Shaping a helical minibinder against acyl-CoA dehydrogenase family member 11

An exposed patch of nonpolar side chains bordered by charges poses a double problem: a binder must cover the greasy surface closely without stranding the polar groups around it. The target here, acyl-CoA dehydrogenase family member 11 from Anthozoa (possibly a single domain of it), offered such a site. All structures and outcomes below were computed by structure prediction, and none was measured experimentally.

Target sequence: MDTSEVRAEHKFDRIALDKYLARHLRGYPSNSNENLVVRQYRHGQSNPTFYMRKGSQEFVMRKKPPGKLLRHAHQVEREFDFTEALHKVGFPVATPLHLCQDVSVVGTEFYIMEHVQV

Starting binder, 72 residues in three helices: YNSANYEIIRFMAEQAAAYLKKSGESISDEMLDLLYDVFEDFFGDELDEEEIEELFEEFIDLVEELLEELSS

The two are predicted to dock like this:
Amino acid sequence: MDTSEVRAEHKFDRIALDKYLARHLRGYPSNSNENLVVRQYRHGQSNPTFYMRKGSQEFVMRKKPPGKLLRHAHQVEREFDFTEALHKVGFPVATPLHLCQDVSVVGTEFYIMEHVQV
Amino acid sequence: YNSANYEIIRFMAEQAAAYLKKSGESISDEMLDLLYDVFEDFFGDELDEEEIEELFEEFIDLVEELLEELSS
């Protein structure tokens, strides 16, 4: 597991995301005493992938890259749905937790999955 | 080949390889059958049966290749 600070071209509104997750993600801490920690995985994937932690809760966010909306119009939803199908039959993938198609939150569609320590 | 489909199966193979390395388990024949059904259901509107078989074989090969890399 190798992470860095979020790359400048992939920065997003963390306050907006924190408020969204507090409303929509089960188990997400809603208190103001803890900050949402965000780091980006270094390996060169076409879809940016982020380690996230608030309090003791860890999770992973995967989102569309900026500026390529039409070429990948439903890529995030398709990936989330495929992960759900695999998880449902017991295949070993991270548990998919939430899909967000509201681009106003972080600028693109994204989904959340559980964090798995390797 | 659609590059978007390949990116999806590659990401899933990466996750699966990491899980399998940690658990020490392998993919059973029963799981292979279930997985193929998932591929048919998910890709059946886009791909024909030959294309689905090819994508499925690529996925299994990726899982095995990545698992070997993690174990070396």

On the target, a helix carried Arg78, Glu79, Phe82 and Val89, and the following loop displayed Phe91, Pro92 and Val93. The binder met this surface mainly with its first two helices. Each trial made several swaps in the binder and was compared with the parent sequence, the best design up to that point.

Trial 1. Methionine was put in place of Gln15 in the first helix, and isoleucine in place of Val38 in the second. Gln15 had touched target Val93 and hydrogen-bonded to the Ala94 backbone, while Val38 lay against target Phe82, Ala85 and Val89. The design ranked about level with the parent sequence, which was kept. Met15 gave up the hydrogen bond but reached target Val116, and Ile38 added target Leu86, so the gains and the loss may have cancelled.

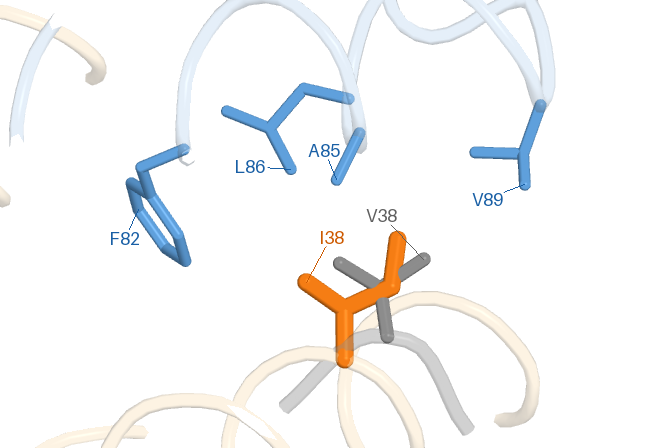
Isoleucine in place of Val38 near target Phe82, Ala85, Leu86 and Val89, with the old side chain gray, the new one orange and the target's residues blue. Only one of the repeated predictions is pictured each time, with dashes for its possible hydrogen bonds; the text follows the consensus of the predictions, so the two can differ.

Trial 2. In the second helix, isoleucine replaced Leu34, which touched target Val89, and arginine replaced Phe39, which touched target Phe82. The pair came out far behind in the prediction and was dropped. Ile34 kept its partner, but Arg39 found no lasting one. Trading an aromatic ring for a charge beside a nonpolar patch was the likelier cause.

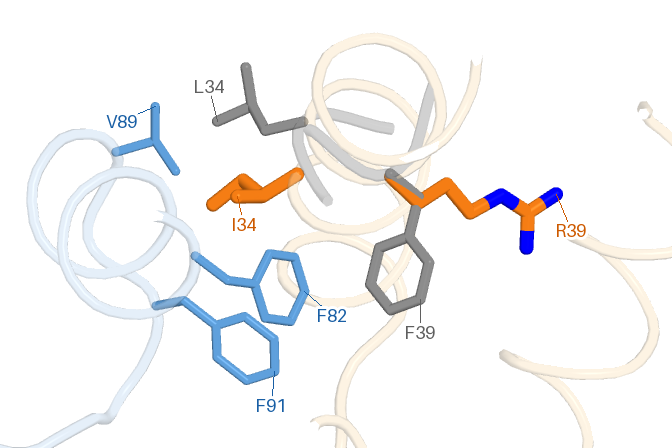
Isoleucine in place of Leu34 and arginine in place of Phe39, with target Phe82, Val89 and Phe91.

Trial 3. Arginine took the place of Glu7, a first-helix residue hydrogen-bonded to target Ser46, and histidine that of Phe59, a third-helix residue resting on target Phe91. The design ranked lower and was set aside. Arg7 only grazed the target, while His59 still met Phe91. Either the lost hydrogen bond or the more polar ring could have been responsible.

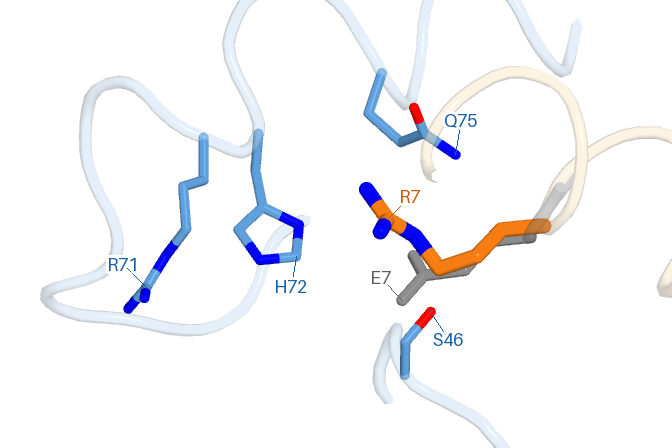
Arginine in place of Glu7, with target Ser46, Arg71, His72 and Gln75.

Trial 4. The swaps were arginine in place of Ile9, phenylalanine for Ala16, glutamine for Leu34 and leucine for Val38. Ile9 had brushed target Phe82, Ala16 had touched Phe91, and the other two shared Val89. The set was predicted to be very harmful and was discarded. The binder could not be placed with confidence, leaving no contacts to interpret, though added polarity and bulk in a nonpolar face were plausible causes.

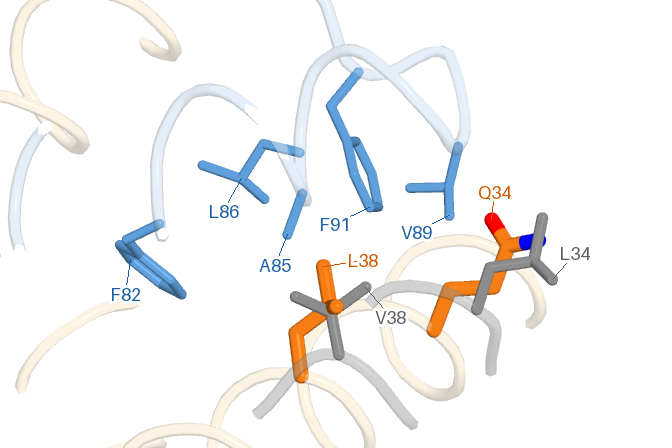
Leucine in place of Val38 and glutamine in place of Leu34, with target Phe82, Ala85, Leu86, Val89 and Phe91.

Trial 5. The second helix received phenylalanine in place of Met31, tryptophan for Phe39, valine for Phe43 and tryptophan for Glu46. Met31 had covered target Val89, Gly90 and Phe91, both phenylalanines had touched target Phe82, and Glu46 had formed a salt bridge with target Arg78. This design ranked far lower, and the parent sequence stood. Its position on the target was uncertain, so no individual swap could be blamed.

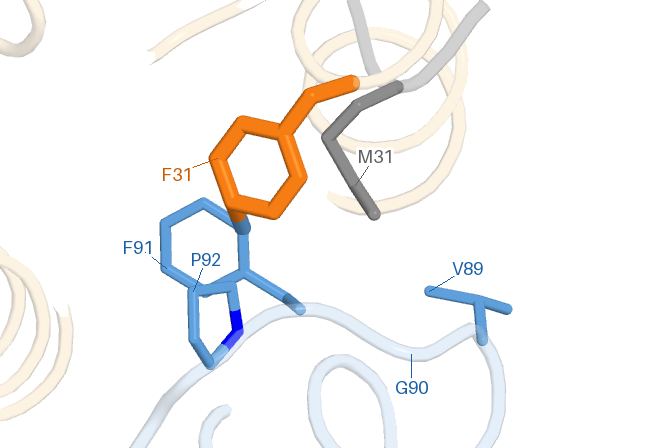
Phenylalanine in place of Met31, with target Val89, Gly90, Phe91 and Pro92.

Trial 6. Tyrosine replaced Phe11, arginine Glu14, methionine Leu34 and tyrosine Glu46. Phe11 had lain against target Arg62, Glu79 and Met113, and Glu14 had no regular partner. Leu34 had touched target Val89, and Glu46 had paired with Arg78. The variant came out behind and was not kept. Tyr11 lost target Glu79, Arg14 skimmed His43, and Met34 retained Val89. Tyr46 rested against target Arg78 but could not balance its charge, which may have mattered.

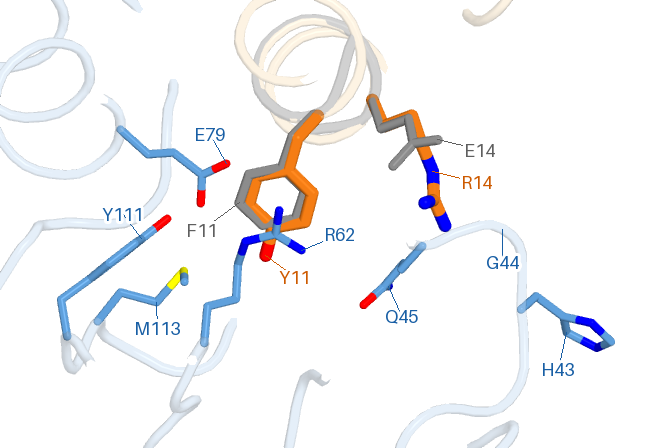
Tyrosine in place of Phe11 and arginine in place of Glu14, with target His43, Arg62, Glu79 and Met113.

Trial 7. Leucine went in place of Ile27, in the loop after the first helix, and lysine in place of Met31. Both old residues had touched target Phe91, and Met31 also Val89 and Gly90. The swaps were predicted to be harmful together and were dropped. Leu27 extended to target Pro92, whereas Lys31 merely brushed Gly90. The charged lysine probably made a poor cover for this nonpolar stretch.

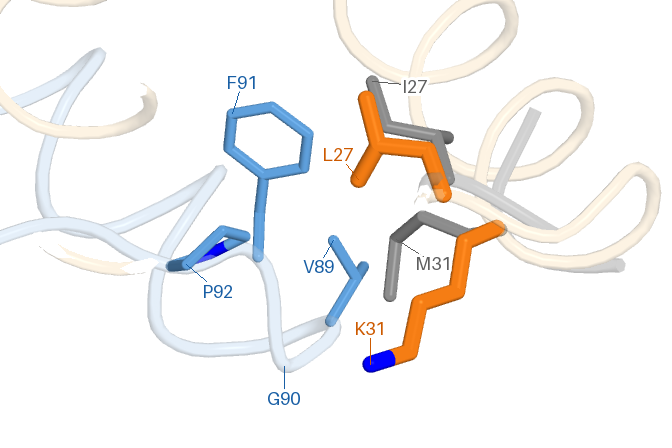
Lysine in place of Met31 and leucine in place of Ile27, with target Val89, Gly90, Phe91 and Pro92.

Trial 8. Glutamine replaced the unpartnered Glu14, and phenylalanine replaced Tyr19, which lay over target Pro92, Val93, Ala94 and Val116. The prediction found the pair harmless but no better, so the parent sequence remained. Phe19 kept the same neighbours, and Gln14 only grazed target Gln45. The tyrosine hydroxyl apparently contributed little.

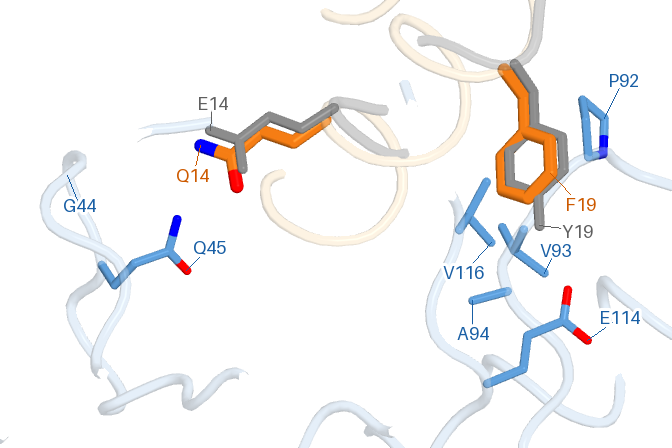
Phenylalanine in place of Tyr19 and glutamine in place of Glu14, with target Gln45, Pro92, Val93, Ala94 and Val116.

Trial 9. Alanine was put in place of Phe11, Met12 and Leu35, and leucine in place of Ile27. Phe11 had touched target Arg62, Glu79 and Met113, and Met12 had touched Glu79, Phe82, Thr83 and Leu86. Leu35 and Ile27 had both met target Phe91. The design came out ahead and became the parent sequence. Ala11 kept only target Glu79, Ala12 only Phe82, and Ala35 still met Phe91, while Leu27 added Pro92. Binder Gln15 lost its hydrogen bond, but Ile9 settled against target Phe82 and Glu14 formed a salt bridge with target Arg62. Smaller side chains may have let the first helix seat differently, although no swap was tested alone.

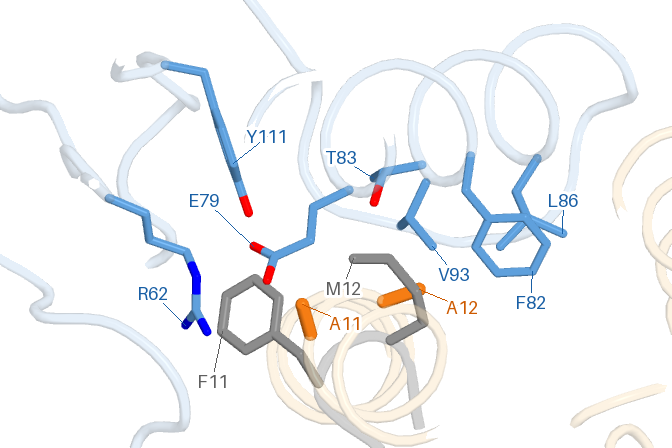
Alanine in place of Met12 and Phe11, with target Arg62, Glu79, Phe82, Thr83 and Leu86.

Trial 10. Phenylalanine replaced Ile9, now against target Phe82, and glutamate replaced Leu70, a third-helix residue in slight contact with target Val118. The result ranked far lower and was rejected. Phe9 still touched its partner, Glu70 had none, and binder Asn5 lost its hydrogen bond to target Arg78. The ring may have shifted the first helix, or the new charge may have disturbed the binder's own packing.

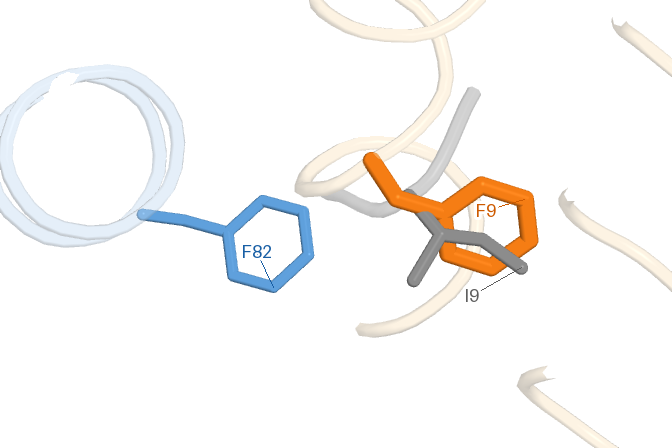
Phenylalanine in place of Ile9, with target Phe82.

Trial 11. Isoleucine went in place of Glu7, serine in place of Ala18, and tyrosine in place of both Phe39 and Phe42. Glu7 had skirted target Ser46, Gln75 and Glu79, and Ala18 had touched Val116. Both rings had met target Phe82, with Phe42 also touching Arg78 and Asp81. The design fell behind in the prediction and was not adopted. Ile7 touched target Gln75, Ser18 loosened from Val116, and both tyrosines kept Phe82, with Tyr42 hydrogen-bonding to the Arg78 backbone. That bond may not have repaid the cost of bringing hydroxyls into nonpolar surroundings.

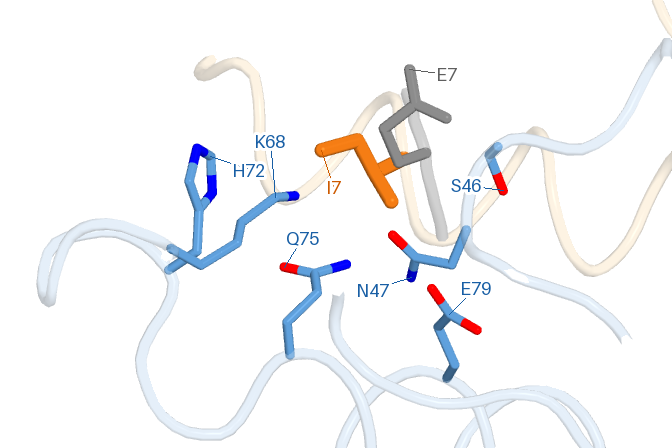
Isoleucine in place of Glu7, with target Ser46, His72, Gln75 and Glu79.

Trial 12. Tryptophan replaced Ala12, which touched target Phe82, and histidine replaced Glu14, the partner of target Arg62. The prediction placed this pair far behind, and the parent sequence was retained. Trp12 reached target Leu86 and hydrogen-bonded to Thr83, but binder Ile8 and Ile9 both lost Phe82, and His14 held no steady contact. The large ring probably displaced its neighbours, with the broken salt bridge a possible further cost.

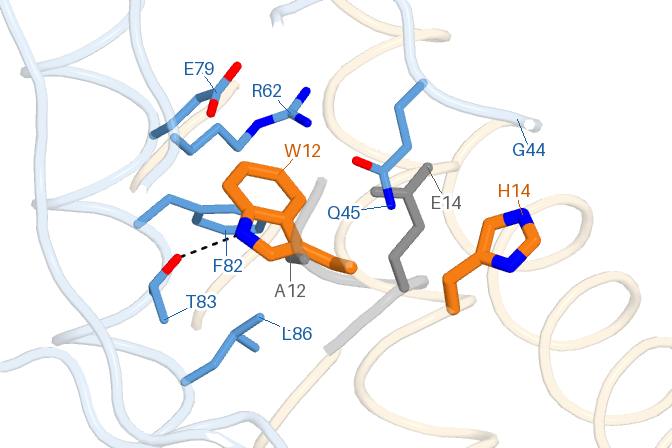
Tryptophan in place of Ala12 and histidine in place of Glu14, with target Arg62, Phe82, Thr83 and Leu86.

Trial 13. The swaps were asparagine in place of loop residue Glu25, methionine for Leu34, leucine for Glu46 and glutamate for Leu70. Glu25 and Leu70 had lightly touched target Pro92 and Val118, respectively, while Leu34 met Val89 and Glu46 paired with Arg78. The combination was predicted to be very harmful and was dropped. Met34 added target Gly90, but Asn25 and Glu70 had no partners, and Leu46 only grazed target Arg78. The lost salt bridge was one suspect, and Glu70, shared with trial 10, another.

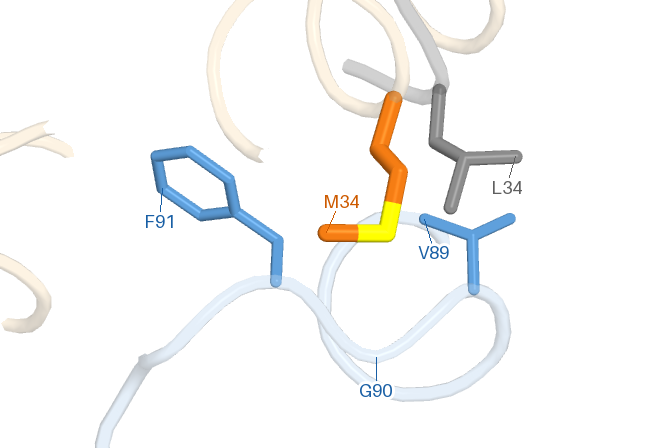
Methionine in place of Leu34, with target Val89, Gly90 and Phe91.

Trial 14. Leucine replaced Ile8, proline Ile9, methionine Arg10 and lysine Glu46. Ile8 had touched target Gln75, Arg78, Glu79 and Phe82. Ile9 had met target Phe82, Arg10 had brushed Gly44, and Glu46 had paired with Arg78. The variant ranked far lower and was discarded. Leu8 lost target Gln75, Pro9 hardly reached Phe82, and Met10 and Lys46 made no stable contact. The salt bridges to target Arg62 and Arg78 both disappeared. Proline, which lacks a backbone NH, probably distorted the helix, and lysine may have been repelled by the target's Arg78.

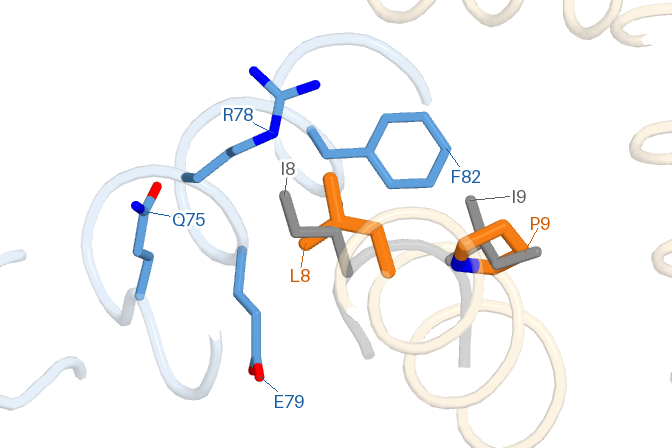
Leucine in place of Ile8 and proline in place of Ile9, with target Gln75, Arg78, Glu79 and Phe82.

Trial 15. Tyrosine was put in place of Glu7 and isoleucine in place of Leu70. Both old residues had made only glancing contacts, Glu7 around target Ser46 and Leu70 with Val118. The design came out behind and was not kept. Tyr7 met target His74, Ile70 still brushed Val118, and binder Leu27 lost target Pro92. These small changes did not clearly explain the result.

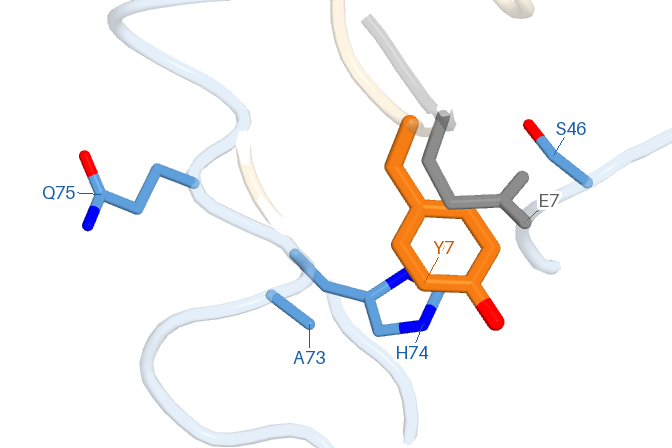
Tyrosine in place of Glu7, with target Ser46, Ala73, His74 and Gln75.

Trial 16. Serine replaced Glu7, methionine Ala16, phenylalanine Leu20 and valine Glu25. Glu7 had lain loosely near target Gln75. Leu20 had rested on target Pro92, which Ala16 and Glu25 only brushed. The set ranked far below the parent sequence and was rejected. Ser7 hydrogen-bonded to target Gln75 and Met16 met Phe91, but Phe20 loosened from Pro92 and Val25 had no partner. Binder Ala18 also lost target Val116, suggesting that the added bulk had nudged this end of the helix out of position.

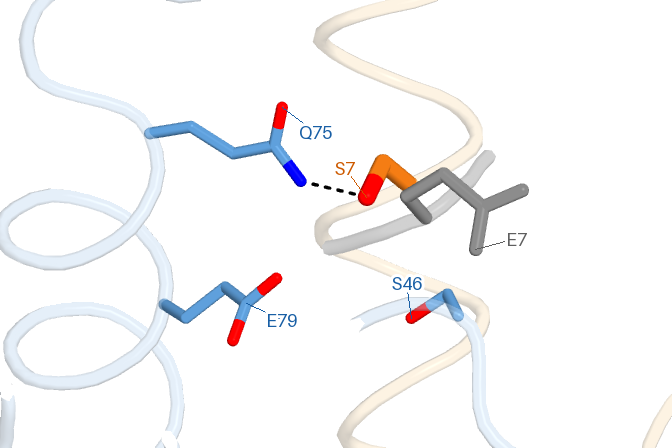
Serine in place of Glu7, with target Ser46, Gln75 and Glu79.

Trial 17. Glycine went in place of Ala4, whose backbone hydrogen-bonded to target Gln75, and valine in place of Tyr19, which touched target Pro92 and Val93. The pair was predicted to be helpful and was carried forward. Gly4 kept the backbone bond, and Val19 kept its neighbours while adding target Val116. Binder Gln15 gained a hydrogen bond to target Thr83, and Ala16 settled against target Phe91. The compact valine may have allowed a closer fit, but its effect was not separated from that of the glycine.

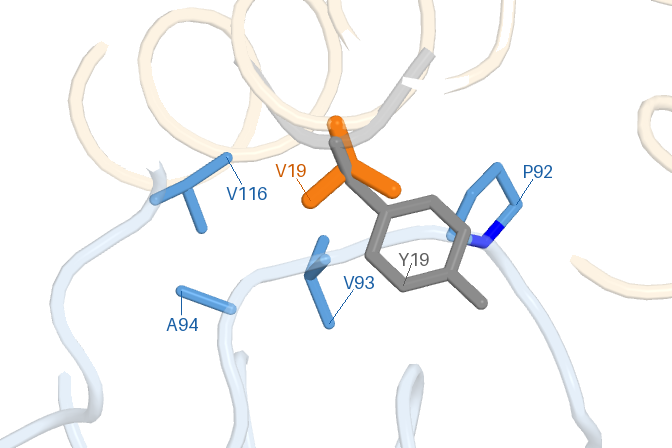
Valine in place of Tyr19, with target Pro92, Val93, Ala94 and Val116.

The best design came from trial 17. It carried Gly4, Ala11, Ala12, Val19, Leu27 and Ala35, ranked higher than the starting binder, and had a confidently predicted interface.

Final sequence: YNSGNYEIIRAAAEQAAAVLKKSGESLSDEMLDLAYDVFEDFFGDELDEEEIEELFEEFIDLVEELLEELSS

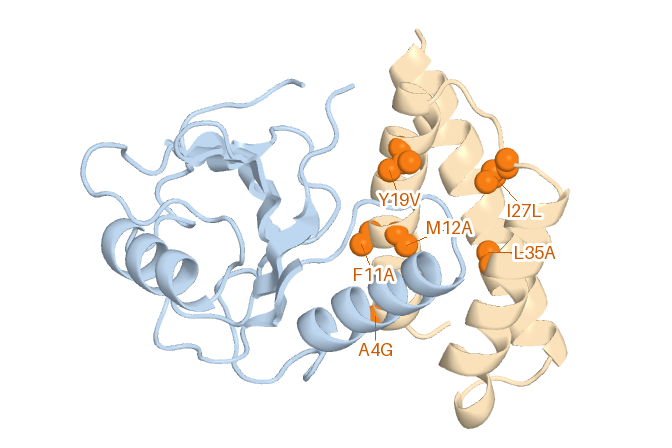
The whole final complex, with the target pale blue, the binder pale orange and the side chains that differ from the start shown as orange spheres.

The predictions favored a nonpolar binder face fitted around the target's Phe82 and Phe91. Phe82 was covered by binder Ile8, Ile9, Ala12, Val38 and the phenylalanines at 39, 42 and 43. Phe91 was met by binder Ala16, Leu27, Met31, Ala35 and Phe59, while Leu34 covered target Val89 and Leu20 covered Pro92. Small side chains were favored at binder positions 11, 12, 16 and 35, and a compact nonpolar one at 19. At the rim, the best design paired Glu46 with target Arg78 and Glu14 with target Arg62, and took hydrogen bonds from Asn5 to target Arg78 and from Gln15 to target Thr83.

Because swaps came in groups, the warnings remain inferences. The predictions disfavored designs with charges at binder positions 9, 31, 39 or 70, bulky side chains at 12 or 16, or proline within the first helix, and every design that gave up Glu7 or Glu46 ranked lower. Overall, they favored a close nonpolar fit with acidic partners for the target's arginines over larger side chains that reached more of its surface.